A nanobody against a Tumebacillus tetratricopeptide repeat protein

Our starting design was a nanobody that sat against a mostly helical surface, using both its CDR loops and its framework. Its target was a tetratricopeptide repeat group 5 domain-containing protein from Tumebacillus, or possibly one domain of it.

Target sequence: MLSTTYHFLFDVEPALVCAHPDLDGLHCLAERLYQKGKLQQAEQLFLQALAHPELDVHTETKVSVLEHLGLIATRNKLYEDAVQYFELALQAIDQA

Starting nanobody: EVQLVESGGGLVQAGGSLRLSCVASGIGANLFYVAWYRQPPGNERDWVATIVSRFTEYADSVKGRFTVSRDNAKNTLYLQMNSLEPEDTATYYCWDELHRIWGQGTLVTVSS

Backbone model:
Amino acid sequence: MLSTTYHFLFDVEPALVCAHPDLDGLHCLAERLYQKGKLQQAEQLFLQALAHPELDVHTETKVSVLEHLGLIATRNKLYEDAVQYFELALQAIDQA
Amino acid sequence: EVQLVESGGGLVQAGGSLRLSCVASGIGANLFYVAWYRQPPGNERDWVATIVSRFTEYADSVKGRFTVSRDNAKNTLYLQMNSLEPEDTATYYCWDELHRIWGQGTLVTVSS
Repeated sequence: MLSTTYHFLFDVEPALVCAHPDLDGLHCLAERLYQKGKLQQAEQLFLQALAHPELDVHTETKVSVLEHLGLIATRNKLYEDAVQYFELALQAIDQA
Repeated sequence: EVQLVESGGGLVQAGGSLRLSCVASGIGANLFYVAWYRQPPGNERDWVATIVSRFTEYADSVKGRFTVSRDNAKNTLYLQMNSLEPEDTATYYCWDELHRIWGQGTLVTVSS
């Protein structure tokens, strides 16, 4: 697969070059898409990050992914889904 | 039991400003994941702004005019509303995601 760094650099935000190609790259690209308002694309990548096998050992990334999914759900007026994501984020914080 | 109490609503002319407060009290009260919603007369309750961890987010209709903030020492959530428009007329509610509770609401009326 092409490096997540290449996709990131193509989006022209040089301060956000991701150090790791797997989980960190996926999270970084998803945040970039979120900041650009491309919520459907960001959501797809955040959901992929949520399913990533290493996410549970990266608590800070897990919390960020869940918080963004909650915010996307809120922006889409899916308030029950947003509550579920925020509860999962709080559980991850409590377990750290 | 956690309780939320909003205040600061009132009548204001278009172009004016108001600052709403939401005070959380009770055992376990905190404002970690919190939001402002509003319900215009005869309409559904709609999202305004959220604080989650490092993020603040705003509905497109209020972005650049409203600022949400939190004072953890006072357990108080604020909504600074500037450049108010008649369409901002609504009852404003604070919402605590952790405890799934609403405040009683505070009415904001923006006259043209």

I number residues sequentially along each chain, without an antibody scheme. Every structure and effect I describe came from computer prediction, and none was checked by experiment.

The nanobody's CDR1 and CDR3 lay over a greasy patch formed by the target's F86, A89, L90 and I93, while CDR2 covered the target's E67, H68 and L71. Framework residues W47 and Y37 rested on the target's Y79. Around the edges, the binder's E57 and D60 paired with the target's R75, and its R100 with the target's E87. Each mutant was built on the best design so far and compared with it.

We began with V52Y, in CDR2, where the valine nestled against the target's E67, L71 and F86. The prediction was a large loss of affinity. The model could not place this mutant reliably, probably because a tyrosine ring needed more room than the site offered.

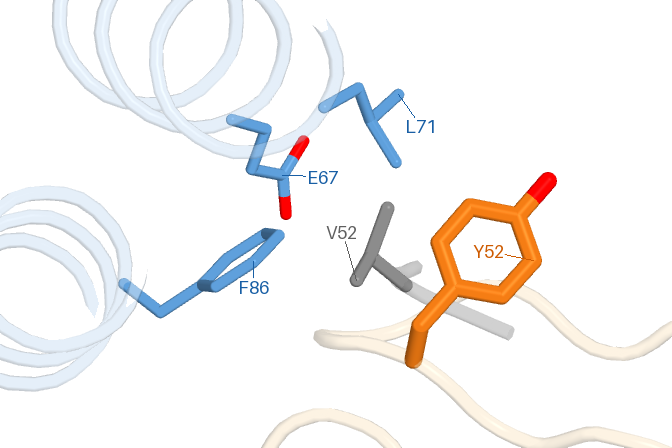
V52Y beside the target's E67, L71 and F86, with the old side chain in gray, the new one in orange and target residues in blue. Dashes in these pictures mark polar contacts in a single prediction; only those that persist from model to model count as bonds in the text.

Next came Y33L/L98R/R100E. In CDR1, Y33 hydrogen-bonded to the target's E67 and lay against its F86, A89 and L90. In CDR3, L98 touched the target's L90, and R100 formed the salt bridge with its E87. With these changes, binding was likely to be much poorer, and no dependable pose emerged. Removing the tyrosine or facing E87 with another acid could each have hurt, but the mutant could not separate them.

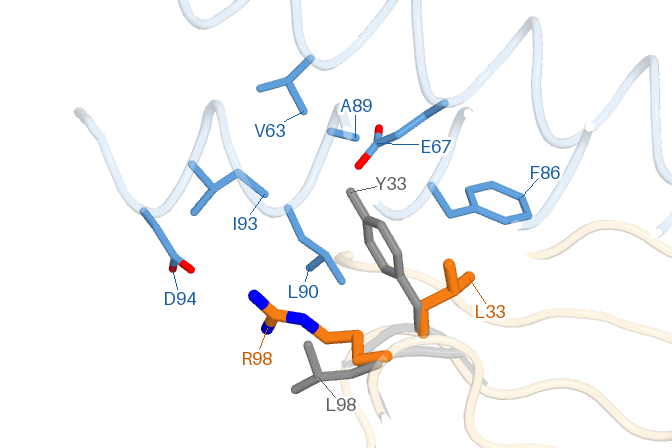
Y33L and L98R, with target residues including E67, F86, L90 and D94.

Y33G then removed that tyrosine's side chain alone, both the hydrogen-bonding hydroxyl and the ring. The target was expected to find this a far looser partner. The binder had no settled position, which suggested that the tyrosine had been anchoring it.

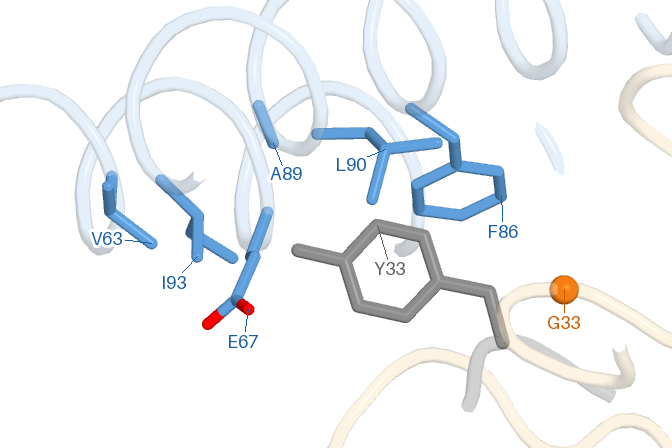
Y33G, with target residues including E67, F86, A89 and L90.

Y33E/F55V/L98E changed the same tyrosine, the CDR2 phenylalanine lying on the target's H68 and L71, and the leucine on its L90. In our screen, this was predicted to weaken binding sharply, and the docking became uncertain. Adding acids to a greasy surface near the target's own E67 was a plausible cause, though no single mutation could be blamed.

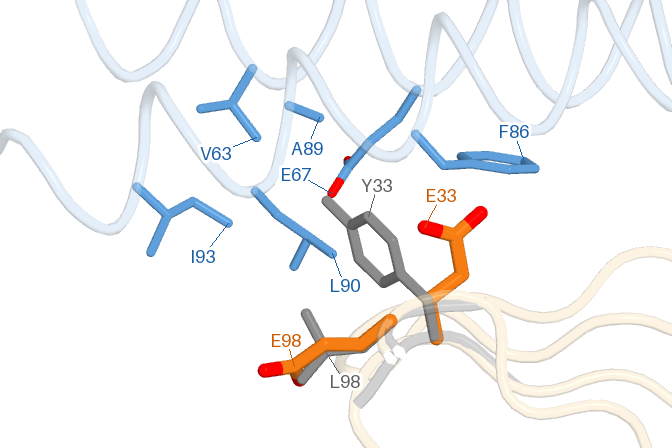
Y33E and L98E, with target residues including E67, F86, L90 and I93.

Y33T put a shorter hydroxyl-bearing side chain in place of the ring that spanned the target's E67 and F86. Computed affinity fell steeply, again without a trustworthy pose. Threonine presumably could neither reach the glutamate nor cover the hydrophobic patch.

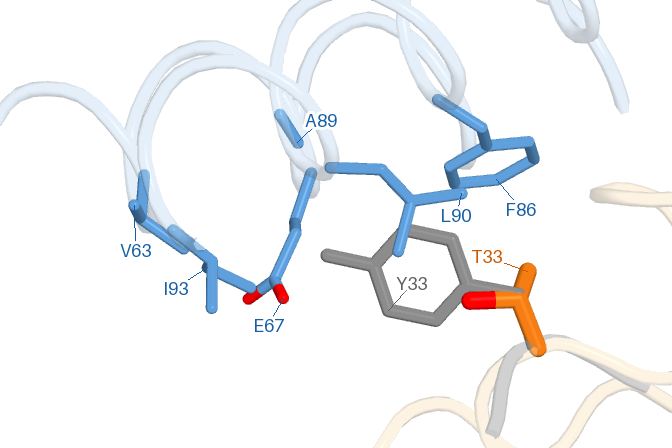
Y33T, with target residues including E67, F86, A89 and L90.

R54K changed a CDR2 arginine that only grazed the target's E60 and S64. The prediction here was roughly equal affinity. The lysine made no lasting contact, and the binder's F32 slipped off the target's I93, so neither contact seemed to matter much. We kept the starting design.

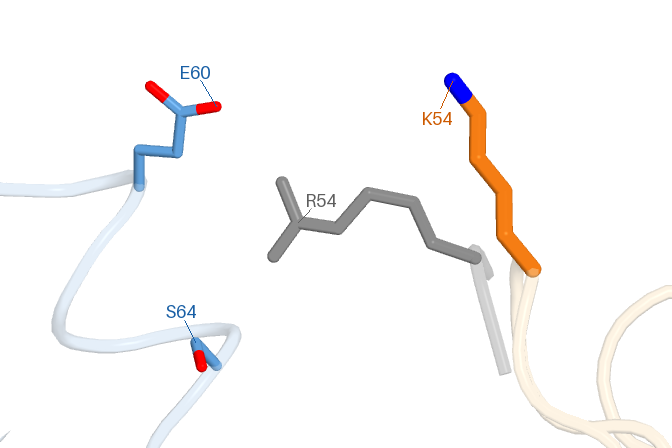
R54K near the target's E60 and S64.

T50A/S53G/F55M altered CDR2 more broadly. T50 had leaned on the target's L71, S53 had hydrogen-bonded to its E67, and F55 had covered its H68 and L71. Binding was likely to be much better, and this became the best design so far. A50 only brushed L71 and G53 only brushed E67, while M55 lay across E67, H68 and L71. Smaller neighbors and a flexible methionine may have let the loop settle more comfortably, even without the serine's hydrogen bond. The credit belonged to the set, since none was tested alone.

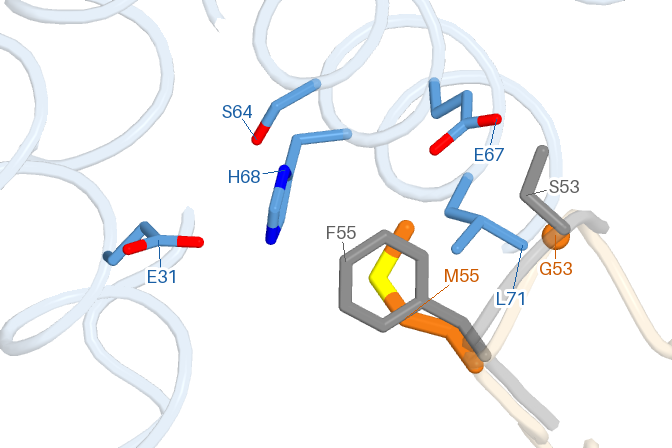
F55M and S53G, with target residues including E67, H68 and L71.

On that new background, A50E replaced the alanine that just reached the target's L71. The target was predicted to hold this mutant far more loosely, and the model found no convincing arrangement. A longer, charged side chain probably had neither space nor a compensating partner beside that leucine.

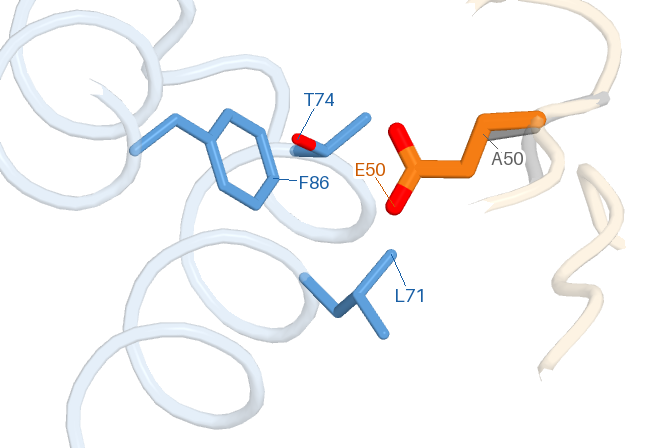
A50E, with the target's L71, T74 and F86.

F32G removed a CDR1 ring that rested on the target's I93. Our screen predicted essentially unchanged binding, and we did not carry it forward. The glycine made no consistent contact, so this ring appeared dispensable, unlike the tyrosine next door. Touching the target did not necessarily make a residue important.

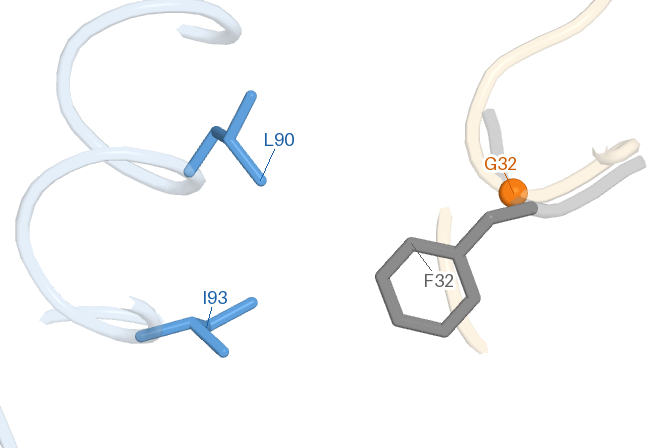
F32G, with the target's L90 and I93.

E97R reversed a charge in CDR3. The glutamate lay against the target's V83 and F86, close to the similarly charged E87. Modelled affinity dropped a long way, and the pose became unreliable. Charge alone would have favored arginine, so perhaps its bulk or its closeness to the binder's own R100 was the trouble. The contacts did not settle it.

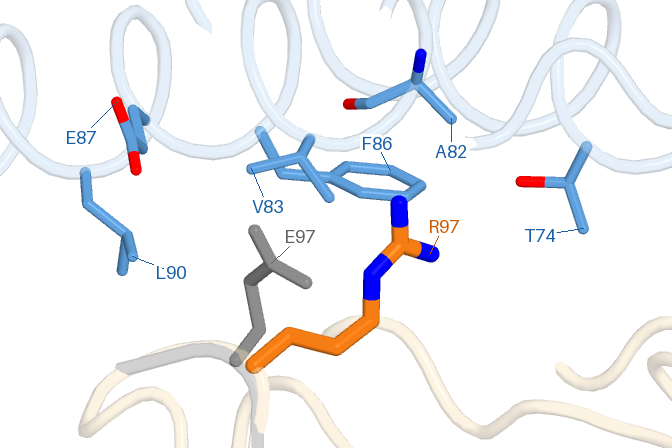
E97R, with target residues including V83, F86 and E87.

V52Y then returned, now within the remodelled CDR2, where the valine still met the target's E67, L71 and F86. The forecast was a large loss, with no credible placement. Trimming the neighboring residues had apparently not made room for a ring.

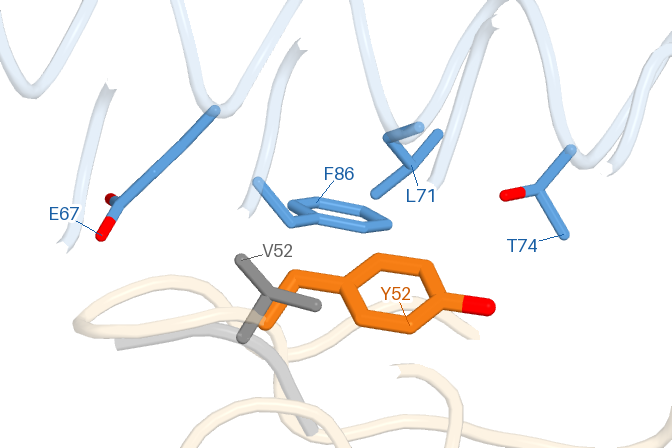
V52Y, with the target's E67, L71, T74 and F86.

A50P/M55F/R100A changed the alanine near the target's L71, the methionine across its E67, H68 and L71, and the arginine paired with its E87. Binding was expected to be much poorer. F55 kept the methionine's partners, but P50 made no stable contact, and A100 gave up the salt bridge and merely skimmed the target's Y79 and V83. The whole binder shifted. Its R54 gained contact with the target's V63, E67 and I93, while its Y33 left A89 and L90 and its Y37 left Y79. Those losses may have outweighed the gains, but I could not assign them to one mutation.

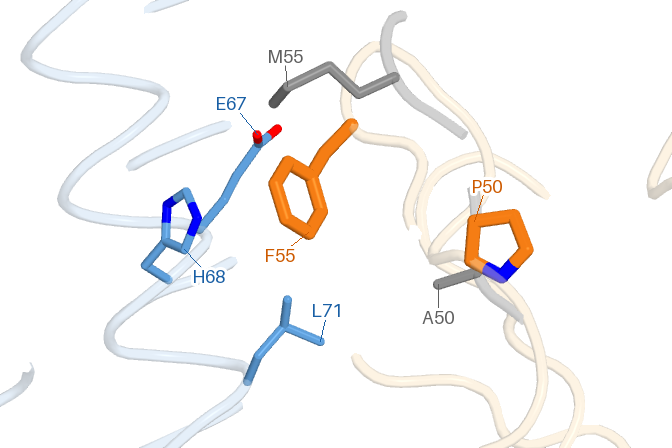
M55F and A50P, with the target's E67, H68 and L71.

V52I added a single carbon to the valine sitting against the target's E67, L71 and F86. The target was expected to find it an about equally tight partner, so valine stayed. Isoleucine kept the same neighbors, but the binder moved. Its Y37 gained hydrogen bonding to the target's T74, and its R45 backbone to K77. Meanwhile, its Y33 lost the target's A89, its W47 lost T74, and its D46 lost a salt bridge with K77. The exchanges seemed to cancel.

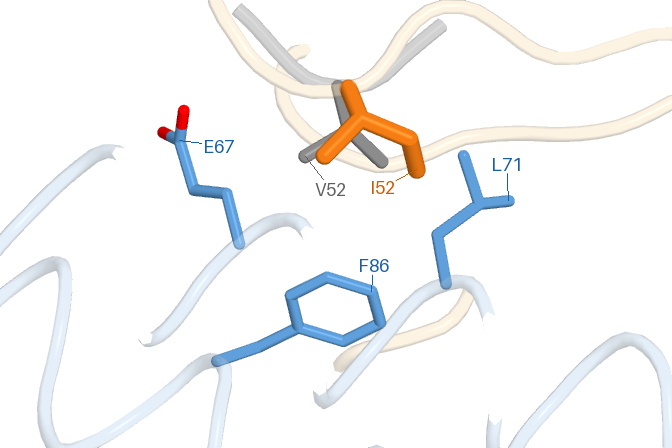
V52I, with the target's E67, L71 and F86.

F32Y/V52A/L98Y changed the ring on the target's I93, that same valine, and the leucine on the target's L90. In our screen, it was predicted to weaken binding greatly. Both new tyrosines lay on L90, and A52 kept L71 and F86 but no longer reached E67. An underfilled site at 52 or crowding around L90 might have been responsible.

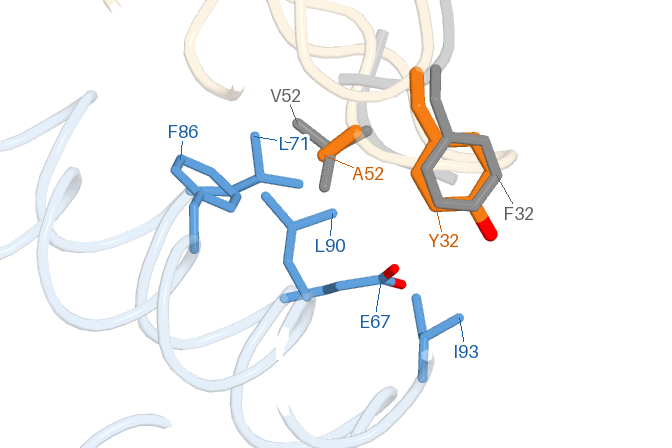
V52A and F32Y, with the target's E67, L71, F86, L90 and I93.

F32Y/Y33K/Y58R replaced both CDR1 aromatics, F32 on the target's I93 and Y33 between its E67 and the greasy patch, along with a CDR2 tyrosine that lightly touched its R75. Computed affinity moved sharply downward, and no firm pose was found. Losing Y33 fitted the earlier results, although an arginine near R75 could also have contributed.

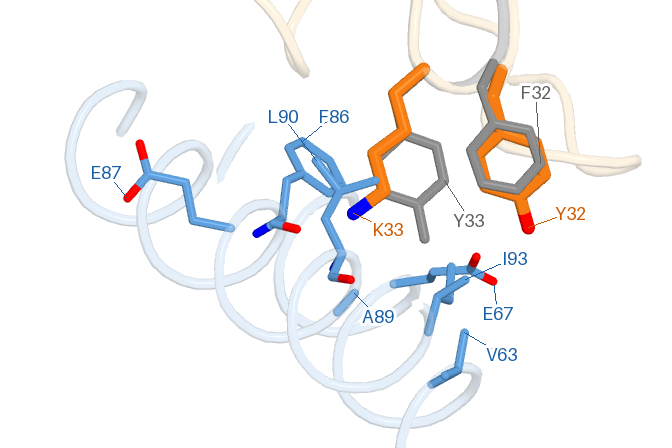
Y33K and F32Y, with target residues including E67, F86, L90 and I93.

Y33R, made alone, put a positive charge where the tyrosine had hydrogen-bonded to the target's E67. The prediction was a heavy loss of affinity, with the binder's position unresolved. A possible salt bridge apparently could not replace an aromatic ring against the target's F86, A89 and L90.

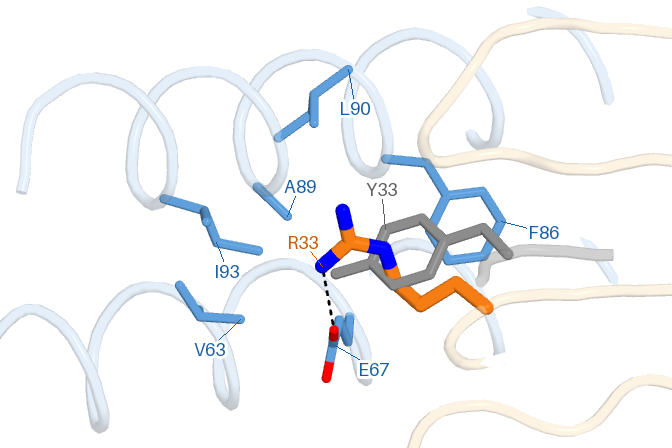
Y33R, with target residues including E67, F86, A89 and L90.

L98R, this time by itself, replaced the CDR3 leucine resting on the target's L90. Binding was likely to be far better, and this became the best design so far. The arginine still lay on L90 and added a salt bridge with the target's D94. Its hydrocarbon stem probably did the leucine's job while its charged tip reached the acid. The same mutation had appeared in Y33L/L98R/R100E, where its companions had presumably masked any benefit.

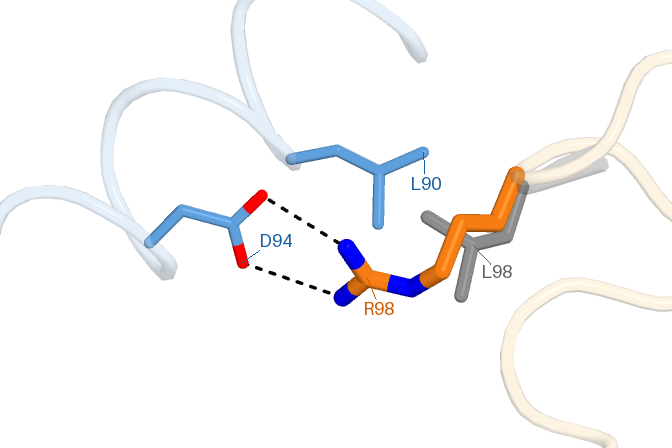
L98R, with the target's L90 and D94.

Y58H changed a CDR2 residue whose backbone now hydrogen-bonded to the target's R75. The target was predicted to hold this mutant about as tightly, and we kept the tyrosine. Histidine preserved the bond, as one would expect of a backbone contact, and the binder's D46 gained some packing against the target's K77.

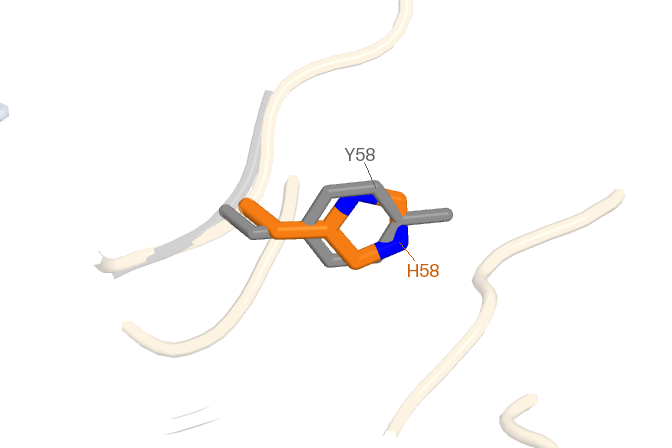
Y58H, with no target residue close enough to be drawn.

The best design overall was therefore T50A/S53G/F55M/L98R, which had a confidently modelled interface and was predicted to bind far better than the start.

Final nanobody: EVQLVESGGGLVQAGGSLRLSCVASGIGANLFYVAWYRQPPGNERDWVAAIVGRMTEYADSVKGRFTVSRDNAKNTLYLQMNSLEPEDTATYYCWDERHRIWGQGTLVTVSS

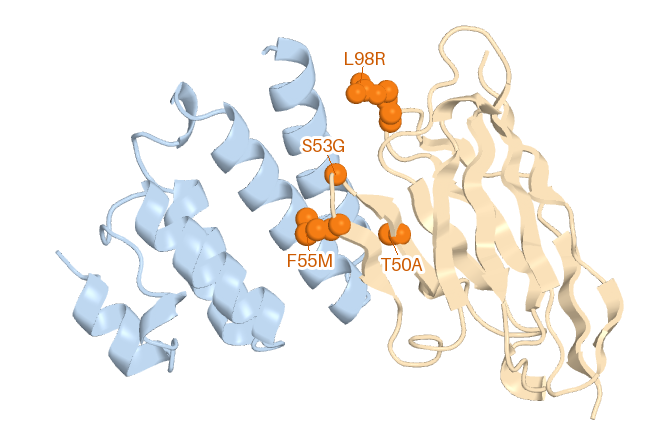
The final complex, with the target in pale blue, the binder in pale orange and the side chains that differ from the start as orange spheres.

So what did this target want? The predictions favored tyrosine at binder position 33, with its ring on the target's F86, A89 and L90 and its hydroxyl on E67. They favored valine or isoleucine at 52, against the target's L71 and F86, and the combination of small residues at 50 and 53 with methionine at 55. At 98 they favored arginine, which covered the target's L90 and reached its D94.

The favored design also kept E97 on the target's V83 and F86, and R100 paired with its E87, though that arginine was never changed alone. The binder's W47 and Y37 on the target's Y79, its E57 and D60 at R75, and its D46 at K77 completed the interface but went untested. Positions 32, 54 and 58 tolerated the single changes tried. What the predictions warned against was replacing Y33, forcing a ring into 52, putting an acid at 50, or swapping E97 for arginine.